# Redesigning a minibinder for a PTS lactose/cellobiose transporter subunit IIA

The target was PTS lactose/cellobiose transporter subunit IIA from Actinomycetes.

Target sequence: MSTTPSQAPNDEAMKIIINAGKGRTDTYAALSAVAEGDFRRAGELLESADKSVSEAHVVHTDRIQQEASGEPTAYSMLFTHAEDTLMTAYGELRLVRKMLPIFENYETRLRALEEREVAQP

Starting binder: HRIVREQKLAAMLRYLDASRRRRENKARIAAAGGDDDRVAELEAKQDRIETVSLQAMMDARRLRELEHLLQ

A model of the two together, with the target as the first chain:
């Protein structure tokens, strides 16, 4: 199956939106896994999120290179939305990635305190 | 007009350069393997590159909108 050339810019925007969206889904799932104390699963979900966001980055970089090279590019509100979606997803991913070791450290310290409390009559 | 277009181009070029450095540095992290000190150093660099990339993307996006509004 092939797409028509007249829809290529919309196809690029939709690829960015879809892949950024997949990354957002995995990012928030990773945060939920942190809440459950499952840091290994959280790390796996962040890795999956990074893969999806990276796919969106590839498409976005390609379009920016076309624009920077002077190729005619029409203004597109859909592409602008795609950029905003990517920036949001990327920011959220980076934030949760930084939170992971912080919460893991606190969980470890909390468990140590709970073990001391149980061991002390 | 012309100043905004020039600033937009500059932001786009910064984004493209940061994107290239992001990919290259990821490859260096993968190649460092189990050298924990080297990986930590490269990961700190990765974070700085990603900050530059995101800021450049935001700048280019804002300048494109400004350019459109001035037409």
């Amino acid at each position: 199956m092939s797409t028509t050339p007249s829809q290529a810019p919309n196809d690029e925007a939709m690829k960015i939106i879809i892949n950024a969206g997949k990354g957002r889904t995995d990012t928030y799932a990773a945060l939920s896994a942190v809440a459950e104390g499952d840091f290994r699963r959280a790390g796996e979900l962040l890795e999956s999120a990074d893969k999806s966001v990276s796919e969106a980055h590839v498409v976005h970089t390609d379009r920016i290179q076309q624009e920077a090279s002077g190729e005619p590019t029409a203004y597109s509100m859909l592409f602008t939305h795609a950029e905003d979606t990517l920036m949001t997803a990327y920011g959220e991913l980076r934030l949760v990635r930084k939170m992971l070791p912080i919460f893991e450290n606190y969980e470890t310290r909390l468990r140590a305190l709970e073990e001391r409390e149980v061991a002390q009559p | 007009h012309r100043i905004v277009r020039e600033q937009k181009l500059a932001a786009m070029l910064r984004y493209l350069d940061a994107s290239r450095r992001r990919r290259e540095n990821k490859a260096r992290i993968a190649a460092a393997g189990g050298d924990d000190d080297r990986v930590a150093e490269l990961e700190a660099k990765q974070d700085r590159i990603e900050t530059v990339s995101l800021q450049a993307m935001m700048d280019a996006r804002r300048l494109r909108e400004l350019e459109h509004l001035l037409q």

Every structure and binding outcome here came from computation, and nothing was measured.

## Round 1: H1N and M12Q

With H1N and M12Q together, predicted affinity was higher than for the starting binder. Position 1, at the binder's tip, made no lasting contact either way. In the first helix, M12 had rested against the target's I64, E67 and A68; glutamine kept I64 and hydrogen-bonded to E67. That polar pairing was the likelier cause, though neither substitution was tested alone. This design became the running best.

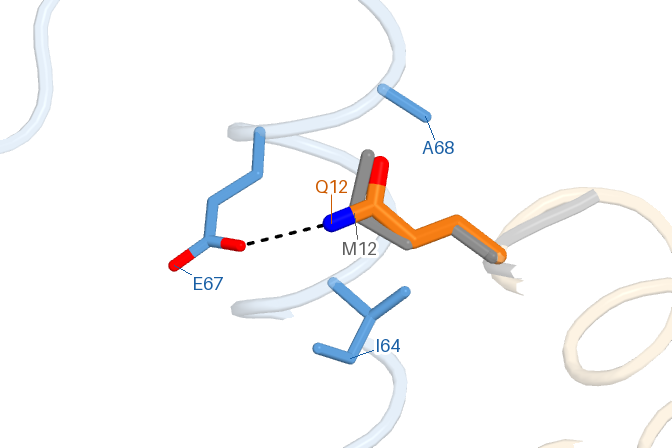
M12Q beside the target's I64, E67 and A68, with the old side chain gray, the new one orange and target residues blue. Each close-up shows one of several predicted models, with close polar atoms joined by dashes; only those that persist from model to model count as bonds in the text.

## Round 2: L16F

L16F was predicted to be strongly deleterious. Leucine, in the first helix, had nestled against the target's T61, I64 and Q65, but phenylalanine lost I64. The rigid ring probably fitted this hydrophobic spot poorly, and new hydrogen bonds from the binder's Y15 and S19 to T61 did not compensate.

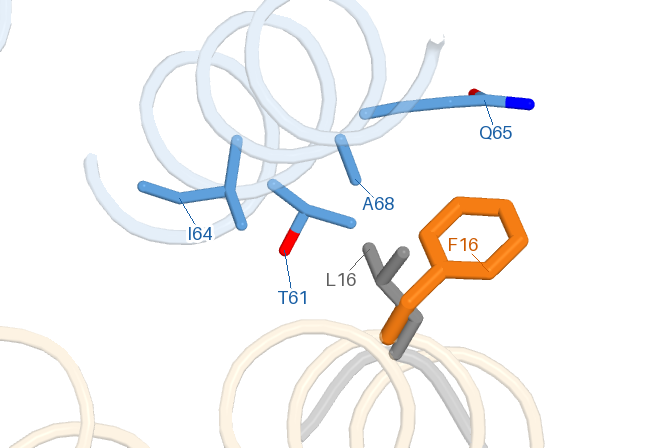
L16F with the target's T61, I64, Q65 and A68.

## Round 3: R62N and E65V

The second-helix pair R62N and E65V was predicted to be neutral, so the running best stood. Position 62 held no contact before or after. Glutamate at 65 had only grazed the target's Y75, and valine merely brushed Y75 and T80, suggesting that little depended on either side chain.

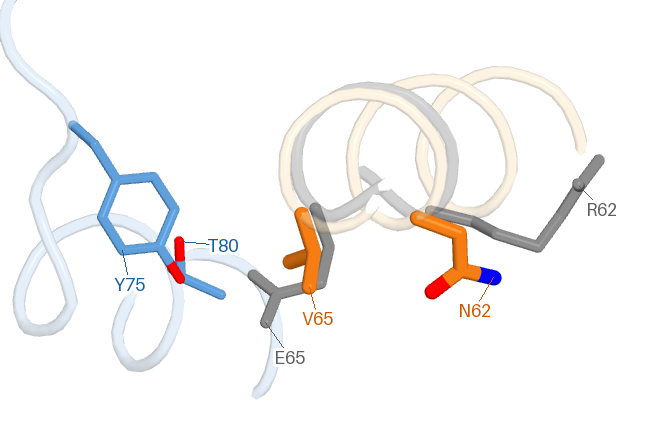
E65V and R62N with the target's Y75 and T80.

## Round 4: L13I and L54W

Predicted affinity was essentially unchanged by L13I and L54W, and they were not kept. In the first helix, position 13 gave up a faint touch on the target's A68. In the second, L54 had lain against the target's M87 and Y90; tryptophan kept Y90, reached G91 and hydrogen-bonded to the M87 backbone. The binder's D47 and E50 meanwhile lost some of their hold on R94, perhaps cancelling the gain.

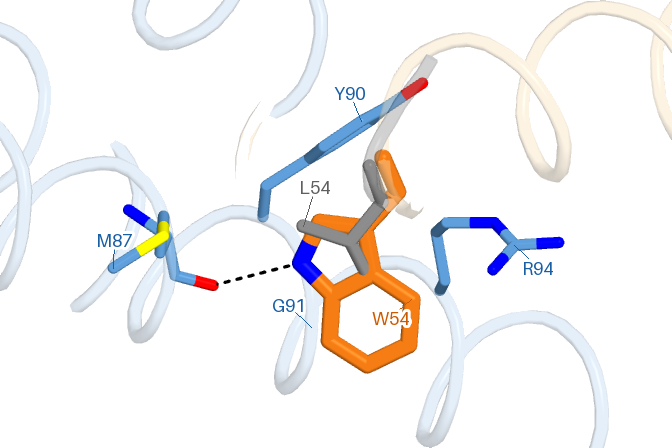
L54W with the target's M87, Y90, G91 and R94.

## Round 5: T51D

T51D was predicted to be tolerated, without displacing the running best. In the second helix, threonine's hydrogen bond to the target's R94 gave way to salt bridges with R94 and K98. An acid suits that basic patch, but the binder's neighbouring E50 lost its bridges to R94 and R97, so the pairings seemed mostly to have moved.

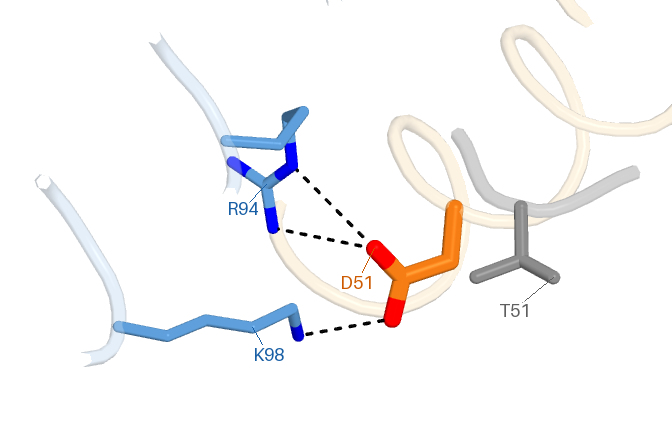
T51D with the target's R94 and K98.

## Round 6: E50L and M57K

The binder carrying E50L and M57K was far less likely to bind, by the model. Both sat in the second helix. Leucine at 50 still touched the target's R94 but lost Y90 and the salt bridges to R94 and R97. Lysine at 57 kept the target's H60 and M87 but lost L86, and brought a charge to a largely nonpolar surface. Either could have done the damage.

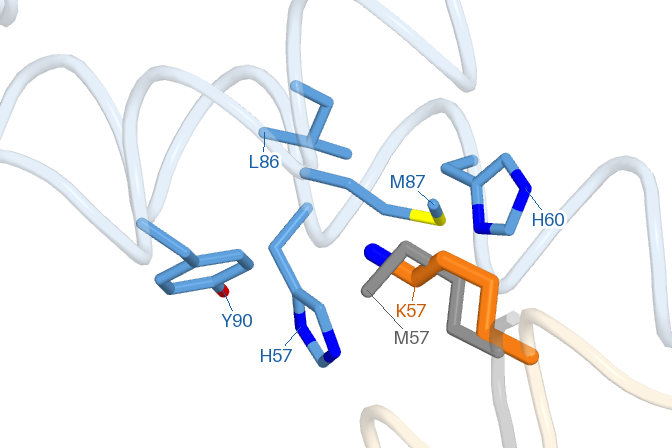
M57K with the target's H57, H60, L86, M87 and Y90.

## Round 7: L9I

Predicted affinity held steady with L9I, which was not adopted. Leucine in the first helix had leaned on the target's A68, whereas isoleucine scarcely reached it. This small hydrophobic contact apparently contributed little.

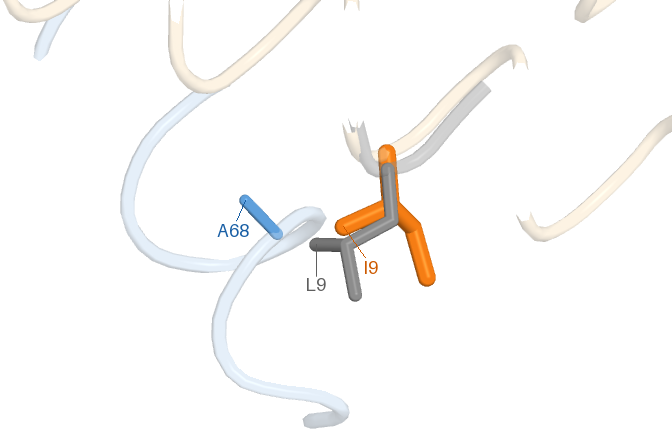
L9I with the target's A68.

## Round 8: Q12V

Q12V was inferior to the running best by the score. Valine touched the target's I64, E67 and A68, much as the original methionine had, but could not hydrogen-bond to E67. The binder's Y15 and L16 also eased off T61. The result supported the idea that glutamine's polar end had mattered in round 1.

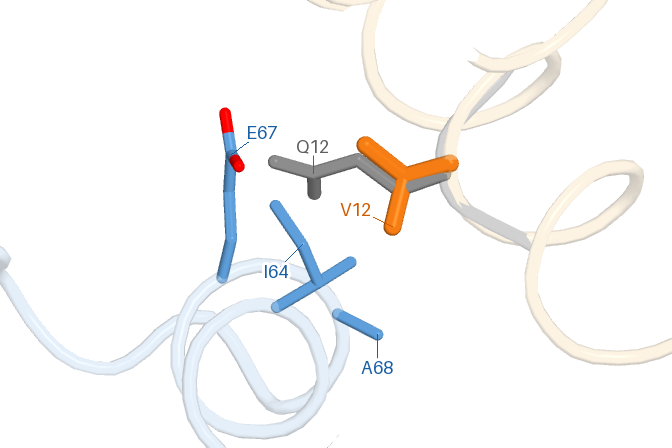
Q12V with the target's I64, E67 and A68.

## Round 9: L16N and E50I

Predicted affinity was much lower with L16N and E50I. Polar asparagine at 16 retained only the target's Q65, losing T61 and I64. Isoleucine at 50 stayed against the target's Y90 and R94 but could form no salt bridges. Both changes echoed losses in earlier poor designs, though their shares could not be separated.

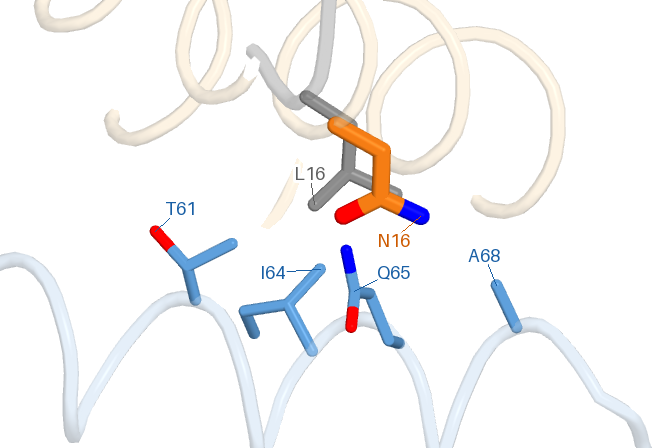
L16N with the target's T61, I64, Q65 and A68.

## Round 10: T51A

T51A was predicted to be neutral and was set aside. Alanine gave up the hydrogen bond to the target's R94 and hardly touched it. With aspartate also tolerated here, that bond looked dispensable, perhaps because the binder's D47 and E50 already engaged R94.

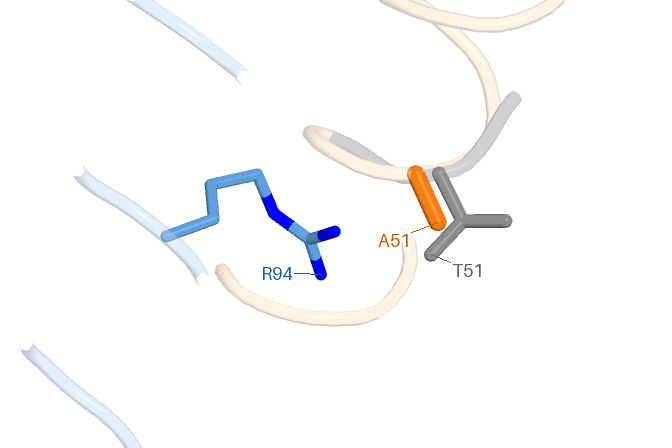
T51A with the target's R94.

## Round 11: Y15I and R22Y

Together, Y15I and R22Y in the first helix were predicted to be tolerated, and the running best stayed. Isoleucine at 15 remained against the target's H60 and I64 but lost T61 and the hydrogen bonds to H57 and H60. Tyrosine at 22 only skimmed the target's D50, S54 and Y90, where arginine had made a salt bridge and hydrogen bonds. The contacts did not explain why these losses cost so little.

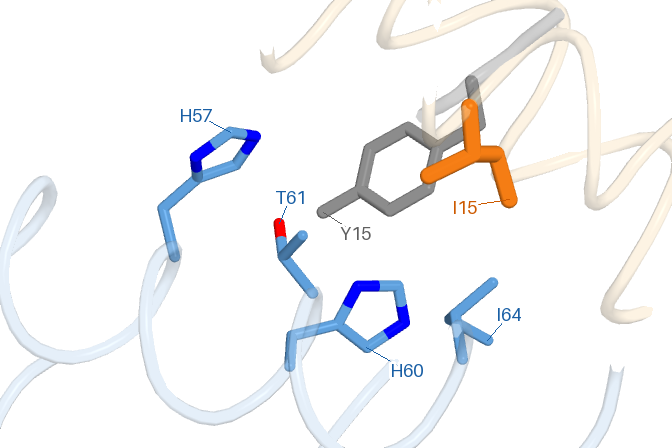
Y15I with the target's H57, H60, T61 and I64.

## Round 12: R64K

R64K left the binder about as likely to bind, by the model, and was not retained. Lysine in the second helix preserved arginine's salt bridges to the target's E67 and E83, so either positive side chain seemed to serve.

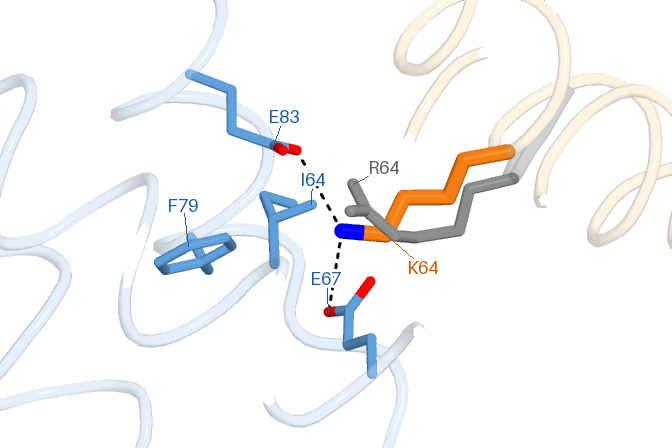
R64K with the target's I64, E67, F79 and E83.

## Round 13: L16F and R61E

Combining L16F with R61E was predicted to be severely damaging. Phenylalanine again lost the target's I64. In the second helix, glutamate at 61 forfeited arginine's salt bridge to the target's D84 and placed a negative charge near E83 and D84. Repulsion was plausible, but L16F alone had already fared very poorly, leaving the cost of R61E unknown.

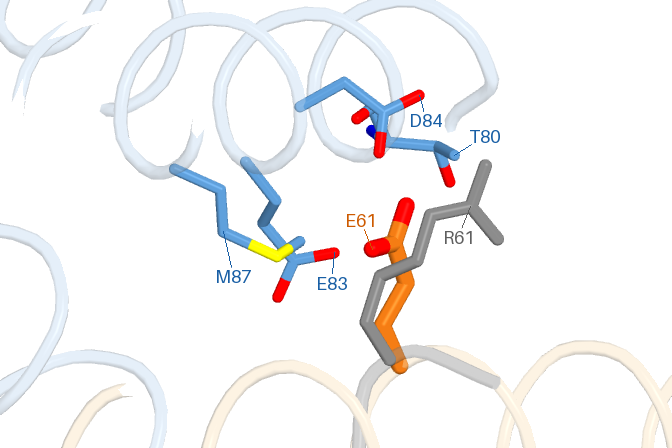
R61E with the target's T80, E83, D84 and M87.

## Round 14: E50D and R64Q

Predicted affinity was lower with E50D and R64Q. The shorter aspartate hydrogen-bonded to the target's Y90 but no longer bridged to R94 or R97, suggesting that reach mattered along with charge. Uncharged glutamine at 64 lost the bridges to the target's E67 and E83 and only grazed Y75. Either loss could have been responsible.

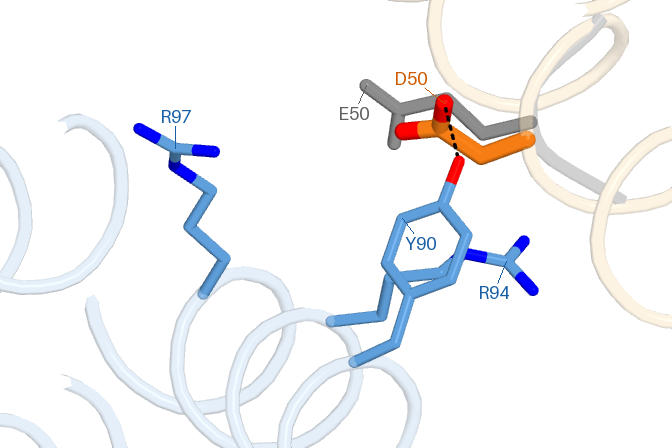
E50D with the target's Y90, R94 and R97.

## Round 15: L16F and D47S

The design with L16F and D47S was far inferior by the score. Once more, phenylalanine missed the target's I64. Serine at 47, in the second helix, kept a backbone hydrogen bond with the target's R94 but lost the salt bridges to R94 and K98. L16F could account for the drop, so little was learned about D47.

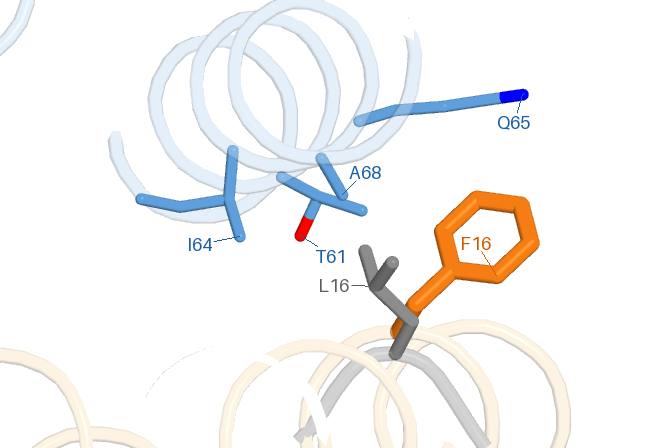
L16F with the target's T61, I64, Q65 and A68.

## Round 16: D37E

D37E made no real difference to predicted affinity and was left behind. This second-helix position had no stable target contact with either acid, so the extra length presumably had nothing to act on.

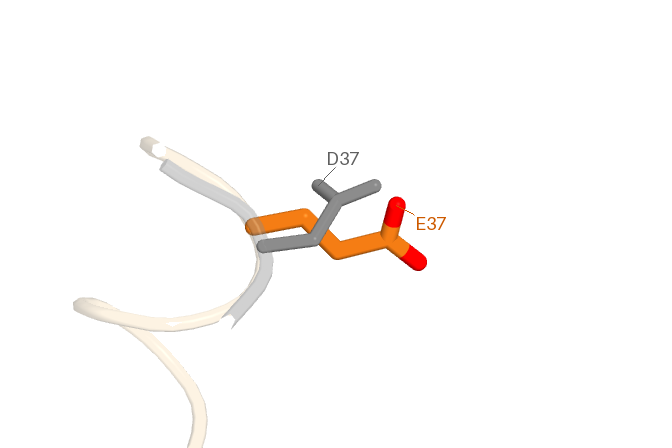
D37E, with no target residue close enough to draw.

## Round 17: R62K

R62K was predicted to be neutral, leaving the running best in place. Like arginine, and asparagine in round 3, lysine found no lasting partner on the target.

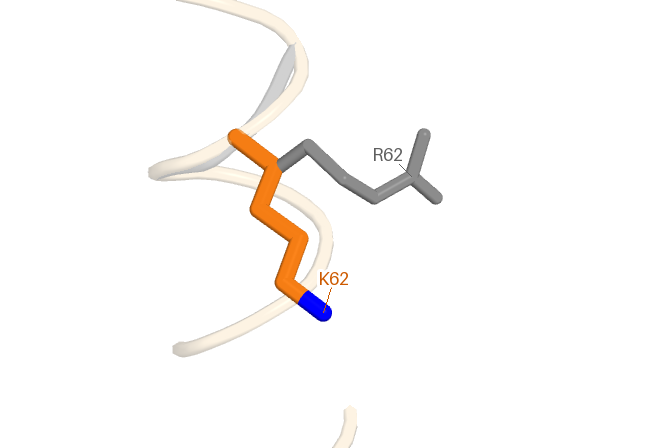
R62K, with no target residue near enough to show.

## Round 18: D47K and M57S

The pairing of D47K and M57S was predicted to be deleterious. Lysine at 47 reversed the charge facing the target's R94 and K98 and lost both salt bridges. Serine at 57 lost the target's L86 and scarcely reached H60 and M87, probably leaving that surface poorly covered. Neither effect was isolated.

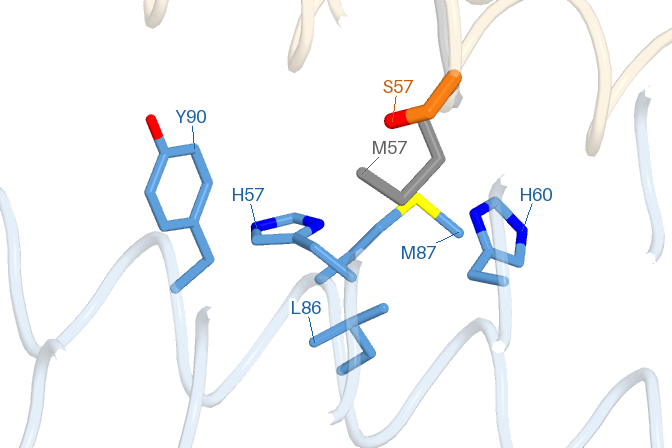
M57S with the target's H57, H60, L86, M87 and Y90.

## Round 19: R22W

R22W was predicted to be advantageous and became the running best. Tryptophan gave up the salt bridge to the target's D50 and the hydrogen bond to S54, but lay against S54, H57 and V58 while still hydrogen-bonding to Y90. The binder's S19 and Y15 also gained hydrogen bonds to T61, and S19 another to H57. The broad indole probably covered this patch better than arginine, or than the smaller tyrosine ring of round 11.

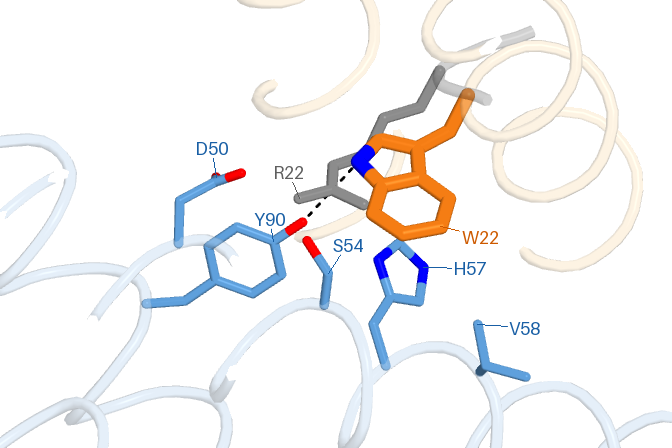
R22W with the target's D50, S54, H57, V58 and Y90.

## The resulting design

The best design overall carried H1N, M12Q and R22W. Its predicted affinity was much higher than the starting binder's, and its interface was modelled with confidence.

Best binder: NRIVREQKLAAQLRYLDASRRWRENKARIAAAGGDDDRVAELEAKQDRIETVSLQAMMDARRLRELEHLLQ

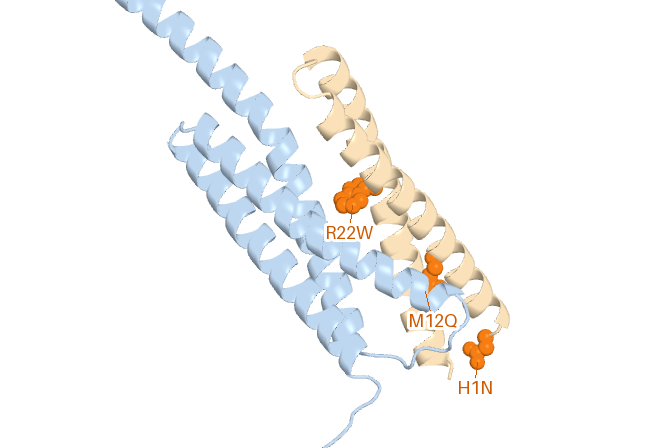
The whole final complex, with the target pale blue, the binder pale orange and side chains that differ from the start as orange spheres.

## What this target wants from a binder

On the binder's first helix, the predictions favor glutamine at 12 to hydrogen-bond with the target's E67, leucine at 16 against I64, and tryptophan at 22 across S54, H57 and V58. The binder's Y15 and S19 add hydrogen bonds around H57 and T61, although Y15 was replaceable in one paired change.

On the second helix, they favor matching charges around a hydrophobic middle. The binder's D47 and the long E50 face the target's R94, R97 and K98; L54 and M57 cover L86, M87 and Y90; and R61, with arginine or lysine at 64, meets D84, E83 and E67. Evidence for keeping the residues at 47, 50, 57 and 61, and the charge at 64, came from paired substitutions and is less certain.

The predictions argue most clearly against phenylalanine at 16, and also against valine at 12. More tentatively, they discourage polar residues at 16 or 57 and the loss of salt bridges at 47, 50 or 64. Binder positions 9, 13, 37, 51, 62 and 65 accepted the changes tried, with no predicted gain.